# Fitting an antibody to an acidic, helical surface

How do you grip a surface where carboxylates sit right beside greasy side chains? Cover the nonpolar patches and you risk taking water away from a charge; pair the charges and you must still match the shape. That is the problem posed by a largely helical site on a DUF2789 domain-containing protein from Pseudomonadota. Nothing here has been tested at the bench: structures and effects on binding all come from a model.

Here is the target: MEPVDHDMCELFAQLGLPSEPDAVRDFIRRHRPLASGVQLHEASLWTPAQAALLRDALQQDSDWAGVVDRLNAALHP

And here is our starting antibody Fv: VH: QVQLVQSGAEVKKPGESVKVSCKASGYTFTLYATHWVRQAPGQGLEWMGWIFPILDRTQYNEKFKGRVTITADKSTSTAYMELSSLRSEDTAVYYCARLFSNREYWGQGTTVTVSS VL: DIQMTQSPSSLSASVGDRVTITCKASQNIYNYLAWYQQKPGKAPKLLISSGGIRASGVPSRFSGSGSGTDFTLTISSLQPEDFATYFCQQNGITTLTFGQGTKVEIK

Folding the sequences together gives this model.
């Protein structure tokens, strides 16, 4: 029950998604794997604003970058 | 370096509104939620809400729902908190903060005094 | 929603004492609990996140433990600069709740 850290749950809440640990885990299970060659922010499941957040967080090397990298890895097992 | 600089002290009468500003610098303002927390004299901390500017999302403490409005101006990297229908119980120091992971930054606080 | 209850409300202790402050959540908050220190006239300062992770620059005499509903902040050897009020805070992601605070006075 501890694999989902607080930062991942906070990312989901700020994205406007269900953000309890079980909900985050279920989201990842439902949507993985993303198709080969699809970058995280390119996935069709995001709104344009969500996609922009995910892209900008990585590109600006923000404190979010590590969390976004972990989400990408979880969706590309 | 990260800084949050708030507007100055306010003296208000019951029934008026107050709008406190919080100017951020040293980080990408739109990528983080800005929180508002208040503290009445001799009392504890009370979370009021947050705004996440890039998605234009807000969340409010239910206690203040209907009286508090949190907004942001992305072009000036400034968050605002407006509290309406002021009462004497709203006398407090109001803080803005960036709260994320093991890092947190607080504004210097804005004293709002509500008196007849 | 989620209530946070701290114990005790205040305490007095001598330099070198071991001080323990507890925080109880009204429902499971996993390890989503932070501890803050606040000195008069100043903004709160983060000490411990995620129930037990010390923030940068926080002395090792501060430690946090617990998960679920019961959490503890421990100061292993109280120092004069530790005179302050301590708050727990649940960070349940969408909302935040602070405990009412514990004032620590040094004799």
């Amino acid at each position: 029950m501890e694999p989902v850290d607080h930062d991942m749950c906070e990312l989901f809440a700020q994205l406007g998604l269900p953000s309890e640990p079980d909900a985050v885990r279920d989201f990842i299970r439902r949507h993985r794997p993303l198709a080969s060659g699809v970058q995280l922010h390119e996935a069709s499941l995001w709104t344009p604003a969500q996609a922009a957040l995910l892209r900008d967080a990585l590109q600006q090397d923000s404190d979010w970058a590590g969390v976004v990298d972990r989400l990408n890895a979880a969706l590309h097992p | 370096q990260v800084q949050l600089v708030q507007s100055g002290a306010e003296v208000k009468k019951p029934g008026e509104s107050v709008k406190v500003s919080c100017k951020a610098s040293g980080y990408t303002f739109t990528l983080y939620a800005t929180h508002w927390v208040r503290q009445a004299p001799g009392q504890g901390l009370e979370w009021m809400g947050w705004i996440f500017p890039i998605l234009d999302r807000t969340q409010y403490n239910e206690k203040f729902k209907g009286r508090v409005t949190i907004t942001a101006d992305k072009s000036t990297s400034t968050a605002y908190m407006e509290l309406s229908s002021l009462r004497s119980e709203d006398t407090a120091v109001y803080y803005c903060a960036r709260l994320f992971s093991n890092r947190e930054y607080w504004g210097q606080g804005t004293t709002v005094t509500v008196s007849s | 929603d989620i209530q946070m209850t701290q114990s005790p409300s205040s305490l007095s202790a001598s330099v070198g004492d071991r001080v323990t402050i507890t925080c109880k959540a009204s429902q499971n908050i996993y390890n989503y609990l932070a501890w803050y220190q606040q000195k008069p006239g100043k903004a709160p300062k983060l000490l411990i996140s995620s129930g037990g992770i010390r923030a940068s620059g926080v002395p090792s005499r501060f430690s946090g433990s617990g998960s679920g509903t019961d959490f503890t902040l421990t100061i292993s050897s109280l120092q004069p600069e530790d005179f302050a009020t301590y708050f727990c805070q649940q960070n349940g992601i969408t909302t935040l709740t602070f405990g009412q605070g514990t004032k620590v006075e040094i004799k």

Numbering is sequential along each chain. Antibody residues carry VH or VL; unlabelled residues are the target's. A script picks the substitutions, and we compare each trial with the current lead, initially the starting Fv.

## Trial 1: VH p.Ala33Gln + p.Arg57Gln

In CDR-H1, VH Ala33 grazes Gln14; in CDR-H2, VH Arg57 hydrogen-bonds to the Ala13 backbone and rests on Gly16. The pair is predicted to destabilize the complex greatly. No reliable pose emerges; crowding near Gln14 or a lost hydrogen bond could be responsible.

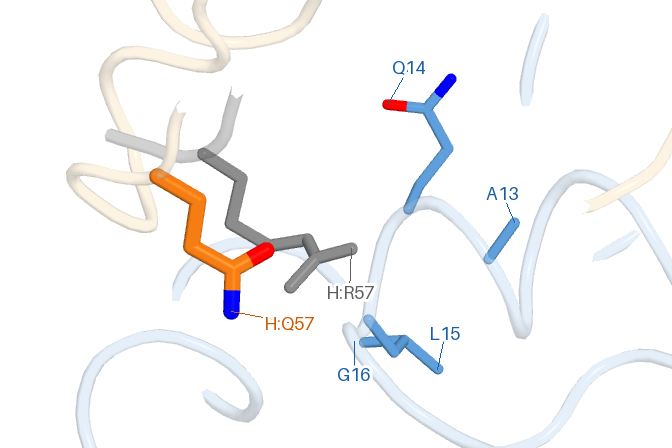
VH p.Arg57Gln near Ala13 through Gly16, with the old side chain gray, the new one orange and target residues blue. These views use one predicted model apiece and draw its polar contacts as dashes; the text follows the consensus of the predictions, so the two can differ.

## Trial 2: VH p.Phe52Trp + p.Leu55His

Along CDR-H2, VH Phe52 lies against Gln14 and Leu53, and VH Leu55 against Leu15, Ala49 and Gln50. The prediction is a less stable complex. Its geometry is uncertain, but extra bulk or polarity may suit this leucine-lined patch poorly.

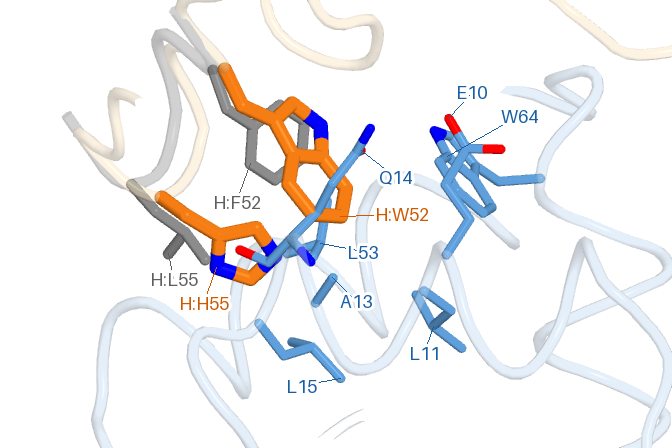
VH p.Phe52Trp + p.Leu55His, overlaid on the earlier pose near Gln14, Leu15 and Leu53.

## Trial 3: VH p.Ser101Pro + VL p.Asn91Thr

VH Ser101, in CDR-H3, hydrogen-bonds to Asp7. VL Asn91, in CDR-L3, touches His6 and hydrogen-bonds to it through backbone and side chain. These substitutions are predicted to stabilize the complex, and both carry forward.

The proline nestles against Asp7, Asp63 and Trp64, while the threonine keeps the backbone bond to His6. VH Phe100 leaves Asp63, and VL Tyr30 gains Pro3. Broader packing and a stiffer loop may outweigh the lost polar contacts.

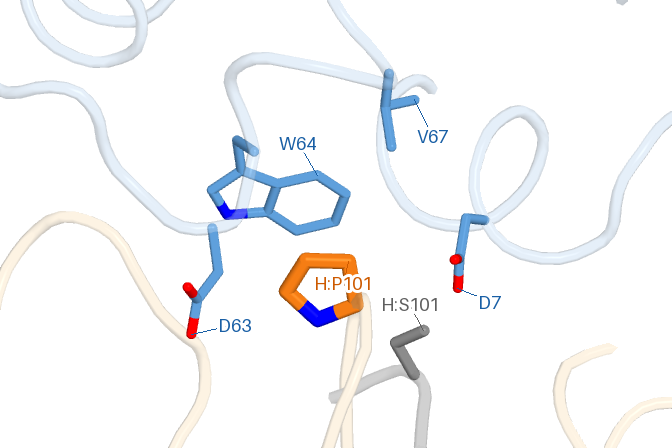
VH p.Ser101Pro beside Asp7, Asp63 and Trp64.

## Trial 4: VH p.Leu31Ile + p.Phe100Tyr

VH Leu31, in CDR-H1, contacts Leu53 and Asp56, its backbone bonding to Trp64. VH Phe100, in CDR-H3, covers Glu10. Large destabilization is predicted, with no dependable structure. Perhaps the shifted branch or the added hydroxyl finds no room.

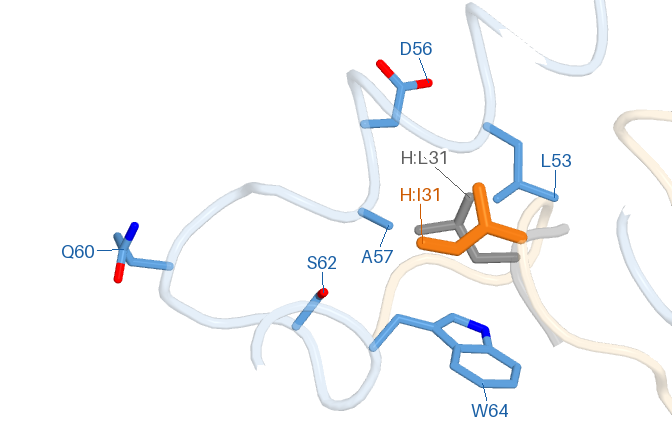
VH p.Leu31Ile near Leu53, Asp56 and Trp64.

## Trial 5: VL p.Tyr30Phe + p.Thr91Asp

VL Tyr30, in CDR-L1, leans on Pro3 and Pro21, while VL Thr91 holds His6. The modelled complex is strongly destabilized. We cannot place it confidently, though a new carboxylate near Glu10 is one suspect.

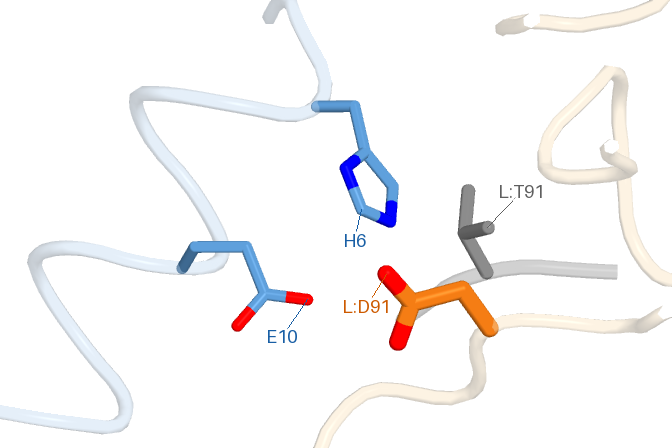
VL p.Thr91Asp near His6 and Glu10.

## Trial 6: VL p.Thr91Asn

Now VL Thr91, still against His6, reverts on its own. Predicted stability is essentially unchanged, and threonine stays. Asparagine keeps the same packing and backbone bond, which suggests that VH Pro101 supplies the gain in trial 3.

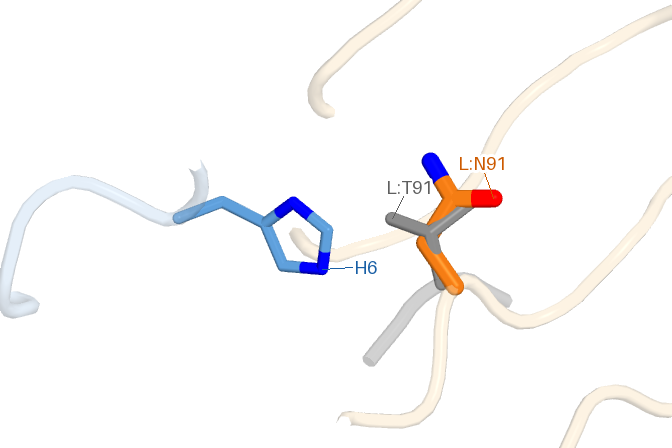
VL p.Thr91Asn beside His6.

## Trial 7: VH p.Leu31Trp + VL p.Tyr30His

We revisit VH Leu31, on Leu53 and Asp56, and VL Tyr30, on Pro3 and Pro21. This combination is predicted to destabilize the complex.

Tryptophan keeps Leu53 and the Trp64 bond but trades Asp56 for Gln60 and Ser62; histidine merely brushes Pro3. VH Thr28 loses its hydrogen bond to Gln60. Those losses apparently outweigh fresh contacts at Val4, Asp7 and Gln14.

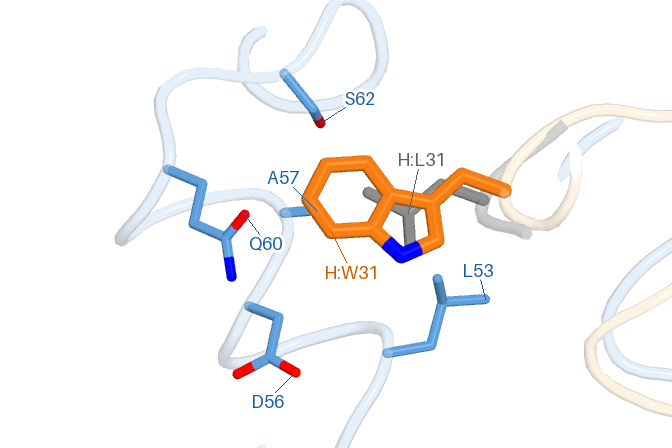
VH p.Leu31Trp among Leu53, Asp56, Gln60 and Ser62.

## Trial 8: VH p.Pro101Asp + VL p.Tyr30Phe

VH Pro101 sits among Asp7, Asp63 and Trp64, with VL Tyr30 on the target's prolines. Predicted stability plunges, and the pose is unresolved. An aspartate between aspartates should be repelled, although the missing tyrosine hydroxyl may also matter.

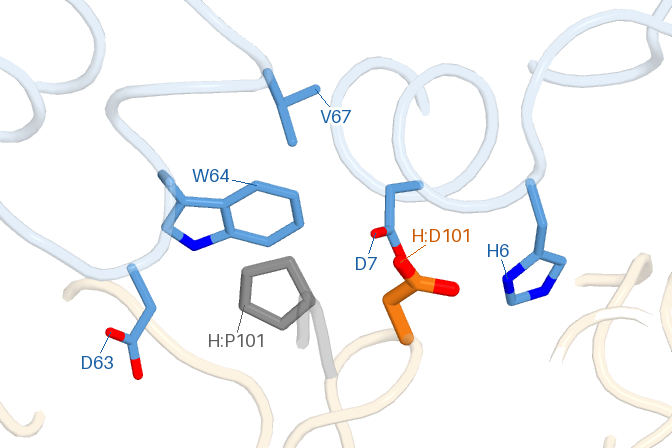
VH p.Pro101Asp, overlaid on the earlier pose near Asp7, Asp63 and Trp64.

## Trial 9: VH p.Pro101Val + VL p.Gly92Ser

The same proline changes alongside VL Gly92, which skims His6 and Glu10 from CDR-L3. The model predicts destabilization. Valine retains only Asp7, serine finds no lasting partner, and VH Tyr32 shifts its hydrogen bond from the Asp63 backbone to Asp61. Proline's ring may matter beyond being nonpolar, though serine could share the blame.

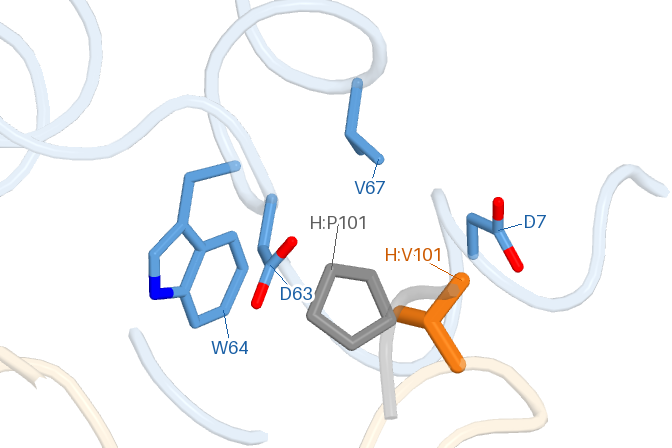
VH p.Pro101Val near Asp7, Asp63 and Trp64.

## Trial 10: VL p.Ile93Gly

VL Ile93, in CDR-L3, only brushes Glu20. Removing its side chain is predicted to destabilize the complex. Glycine skims Glu10, Ser19 and Glu20; CDR-L1 gains contacts at Val4, Asp5 and Asp22 but loses Pro3. Notice that VL Thr91 loses its backbone bond to His6: a floppier loop may be the cost.

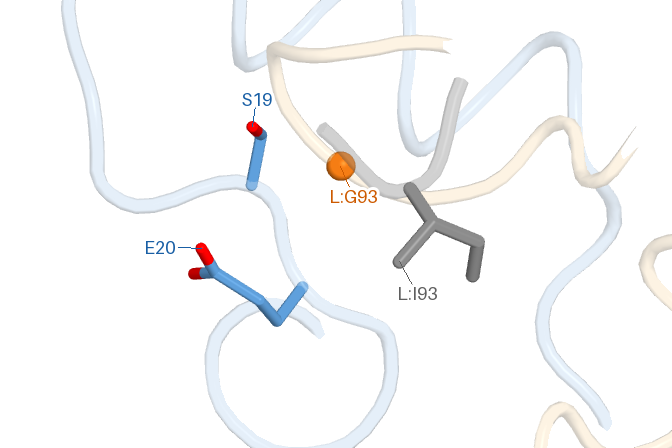
VL p.Ile93Gly near Ser19 and Glu20.

## Trial 11: VH p.Arg98Lys + VL p.Asn31Tyr

VH Arg98, in CDR-H3, forms a salt bridge with Asp63, and VL Asn31, in CDR-L1, grazes Pro3. Together the substitutions destabilize the modelled complex. Yet lysine keeps the bridge and tyrosine just brushes Val4 and Asp5, so the contacts leave this unexplained.

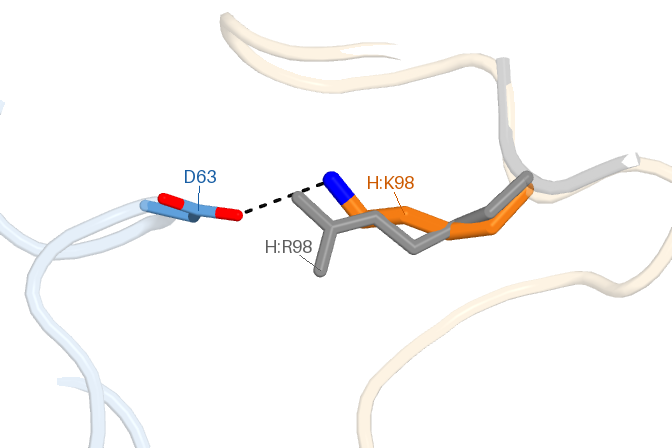
VH p.Arg98Lys beside Asp63.

## Trial 12: VH p.Ala33Phe + p.Leu55His

VH Ala33 lies at the edge of Gln14, and VH Leu55 on Leu15. Here the predicted destabilization is severe, leaving no trustworthy pose. As in trial 1, VH position 33 may lack space, but histidine is again a possible culprit.

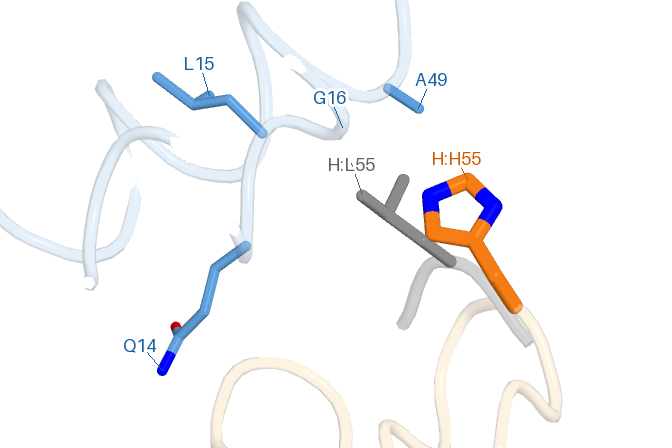
VH p.Leu55His near Gln14, Leu15 and Ala49.

## Trial 13: VH p.Phe52Asp + VL p.Tyr32Arg

VH Phe52 covers Gln14 and Leu53. VL Tyr32, in CDR-L1, contacts His6 and Pro21 and hydrogen-bonds to the Val4 backbone. We get a far less stable complex in the prediction, with no convincing arrangement. Either charge could be costly to bury where a ring used to fit.

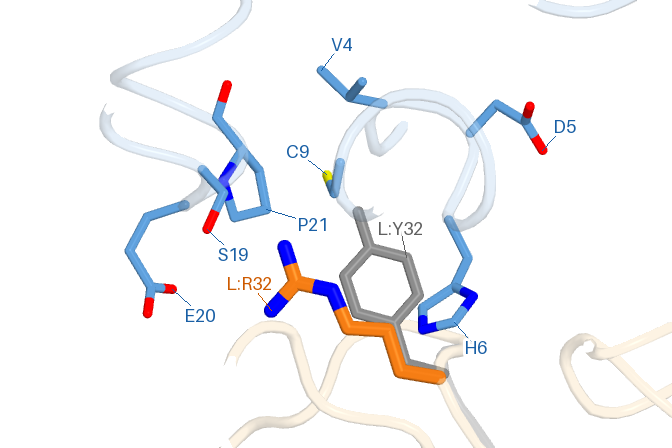
VL p.Tyr32Arg, overlaid on the earlier pose near Val4, His6 and Pro21.

## Trial 14: VH p.Leu55Pro + p.Phe100Asp

VH Leu55 meets Leu15, and VH Phe100 meets Glu10. These substitutions are predicted to destabilize the complex sharply. Without a credible pose, we can only suspect a distorted CDR-H2 or repulsion from Glu10.

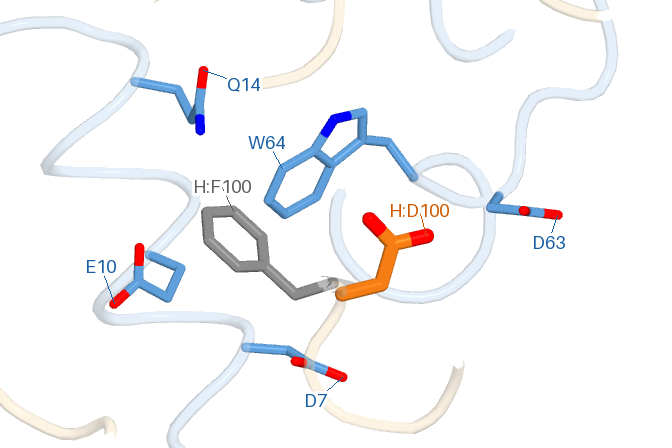
VH p.Phe100Asp, overlaid on the earlier pose near Asp7, Glu10 and Asp63.

## Trial 15: VH p.Phe100Val

VH Phe100, over Glu10, now changes alone. That is enough for a large predicted destabilization and an undefined pose. Valine is nonpolar too, so the phenyl ring's size and shape probably matter, consistent with the tyrosine and aspartate trials.

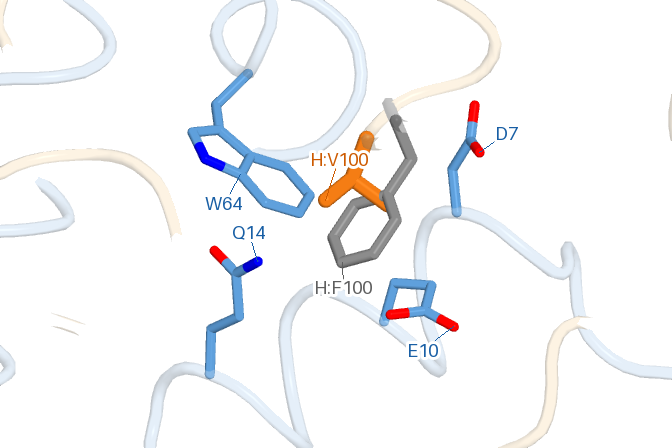
VH p.Phe100Val near Glu10, Gln14 and Trp64.

## Trial 16: VL p.Tyr32Phe

VL Tyr32 rests on His6 and Pro21 and bonds to the Val4 backbone. Dropping its hydroxyl is predicted to stabilize the complex, giving a new current lead.

The hydrogen bond goes, and VL Tyr30 lets go of Pro3, but phenylalanine spreads across Asp5, His6, Cys9 and Pro21. The ring may settle better without a hydroxyl to accommodate.

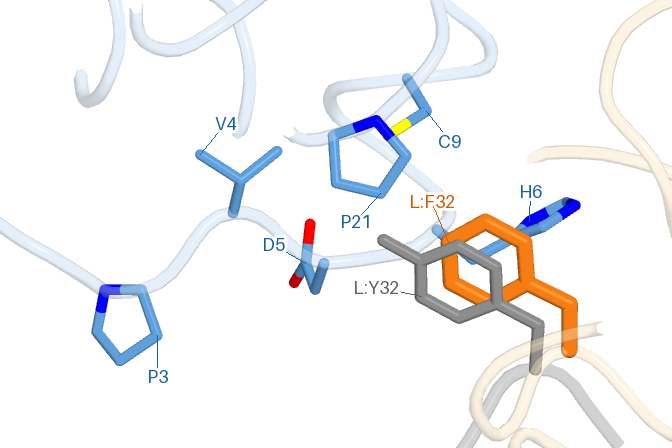
VL p.Tyr32Phe among Asp5, His6, Cys9 and Pro21.

## Trial 17: VH p.Phe52Met + VL p.Ile93Pro

In the current lead, VH Phe52 contacts Gln14 and Leu53, and VL Ile93 contacts Cys9 and Ser19. The model predicts stabilization, so both substitutions are kept.

Each new residue retains those partners, while VH Ala33 closes on Gln14 and VH Leu55 loses Ala49. Flexible methionine may fit more snugly, and proline may steady the loop that glycine seemed to loosen; we cannot separate the two.

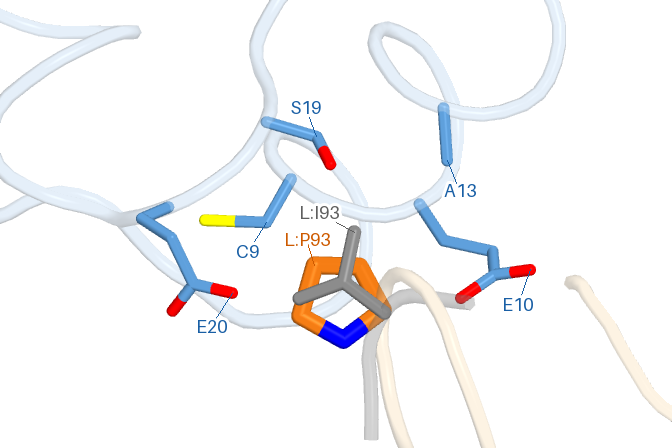
VL p.Ile93Pro near Cys9, Ser19 and Glu20.

## What this target wants

Our best design carries VH p.Phe52Met + p.Ser101Pro and VL p.Tyr32Phe + p.Asn91Thr + p.Ile93Pro. Its complex is confidently modelled and predicted to be far more stable than the starting one.

Its sequence is: VH: QVQLVQSGAEVKKPGESVKVSCKASGYTFTLYATHWVRQAPGQGLEWMGWIMPILDRTQYNEKFKGRVTITADKSTSTAYMELSSLRSEDTAVYYCARLFPNREYWGQGTTVTVSS VL: DIQMTQSPSSLSASVGDRVTITCKASQNIYNFLAWYQQKPGKAPKLLISSGGIRASGVPSRFSGSGSGTDFTLTISSLQPEDFATYFCQQTGPTTLTFGQGTKVEIK

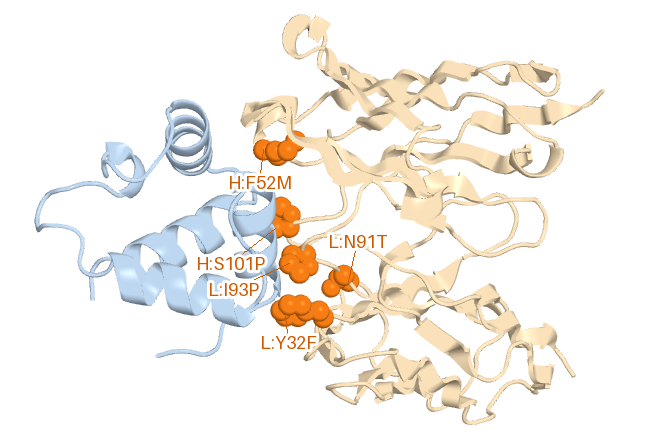
The whole final complex, target pale blue and antibody pale orange, with side chains that differ from the start as orange spheres.

The predictions favor close nonpolar packing, even on this acidic surface. In CDR-H3, that means VH Phe100 over His6 and Glu10 and VH Pro101 against Asp63 and Trp64, with VH Arg98 pairing with Asp63. Around Gln14, Leu15 and Leu53, they favor small VH Ala33 and the nonpolar VH Leu31, Met52, Ile54 and Leu55. VH Thr28 and Tyr32 add hydrogen bonds to Gln60 and the Asp63 backbone.

On the other chain, they favor the rings of VL Tyr30 and Phe32 on Pro21, neutral threonine or asparagine at VL position 91 against His6, and VL Pro93 by Cys9 and Ser19.

They argue most directly against valine at VH position 100 and glycine at VL position 93. More tentatively, since these substitutions come in pairs, they disfavor new carboxylates near the target's own, extra bulk at VH positions 31, 33 and 52, and charges in place of well-packed rings.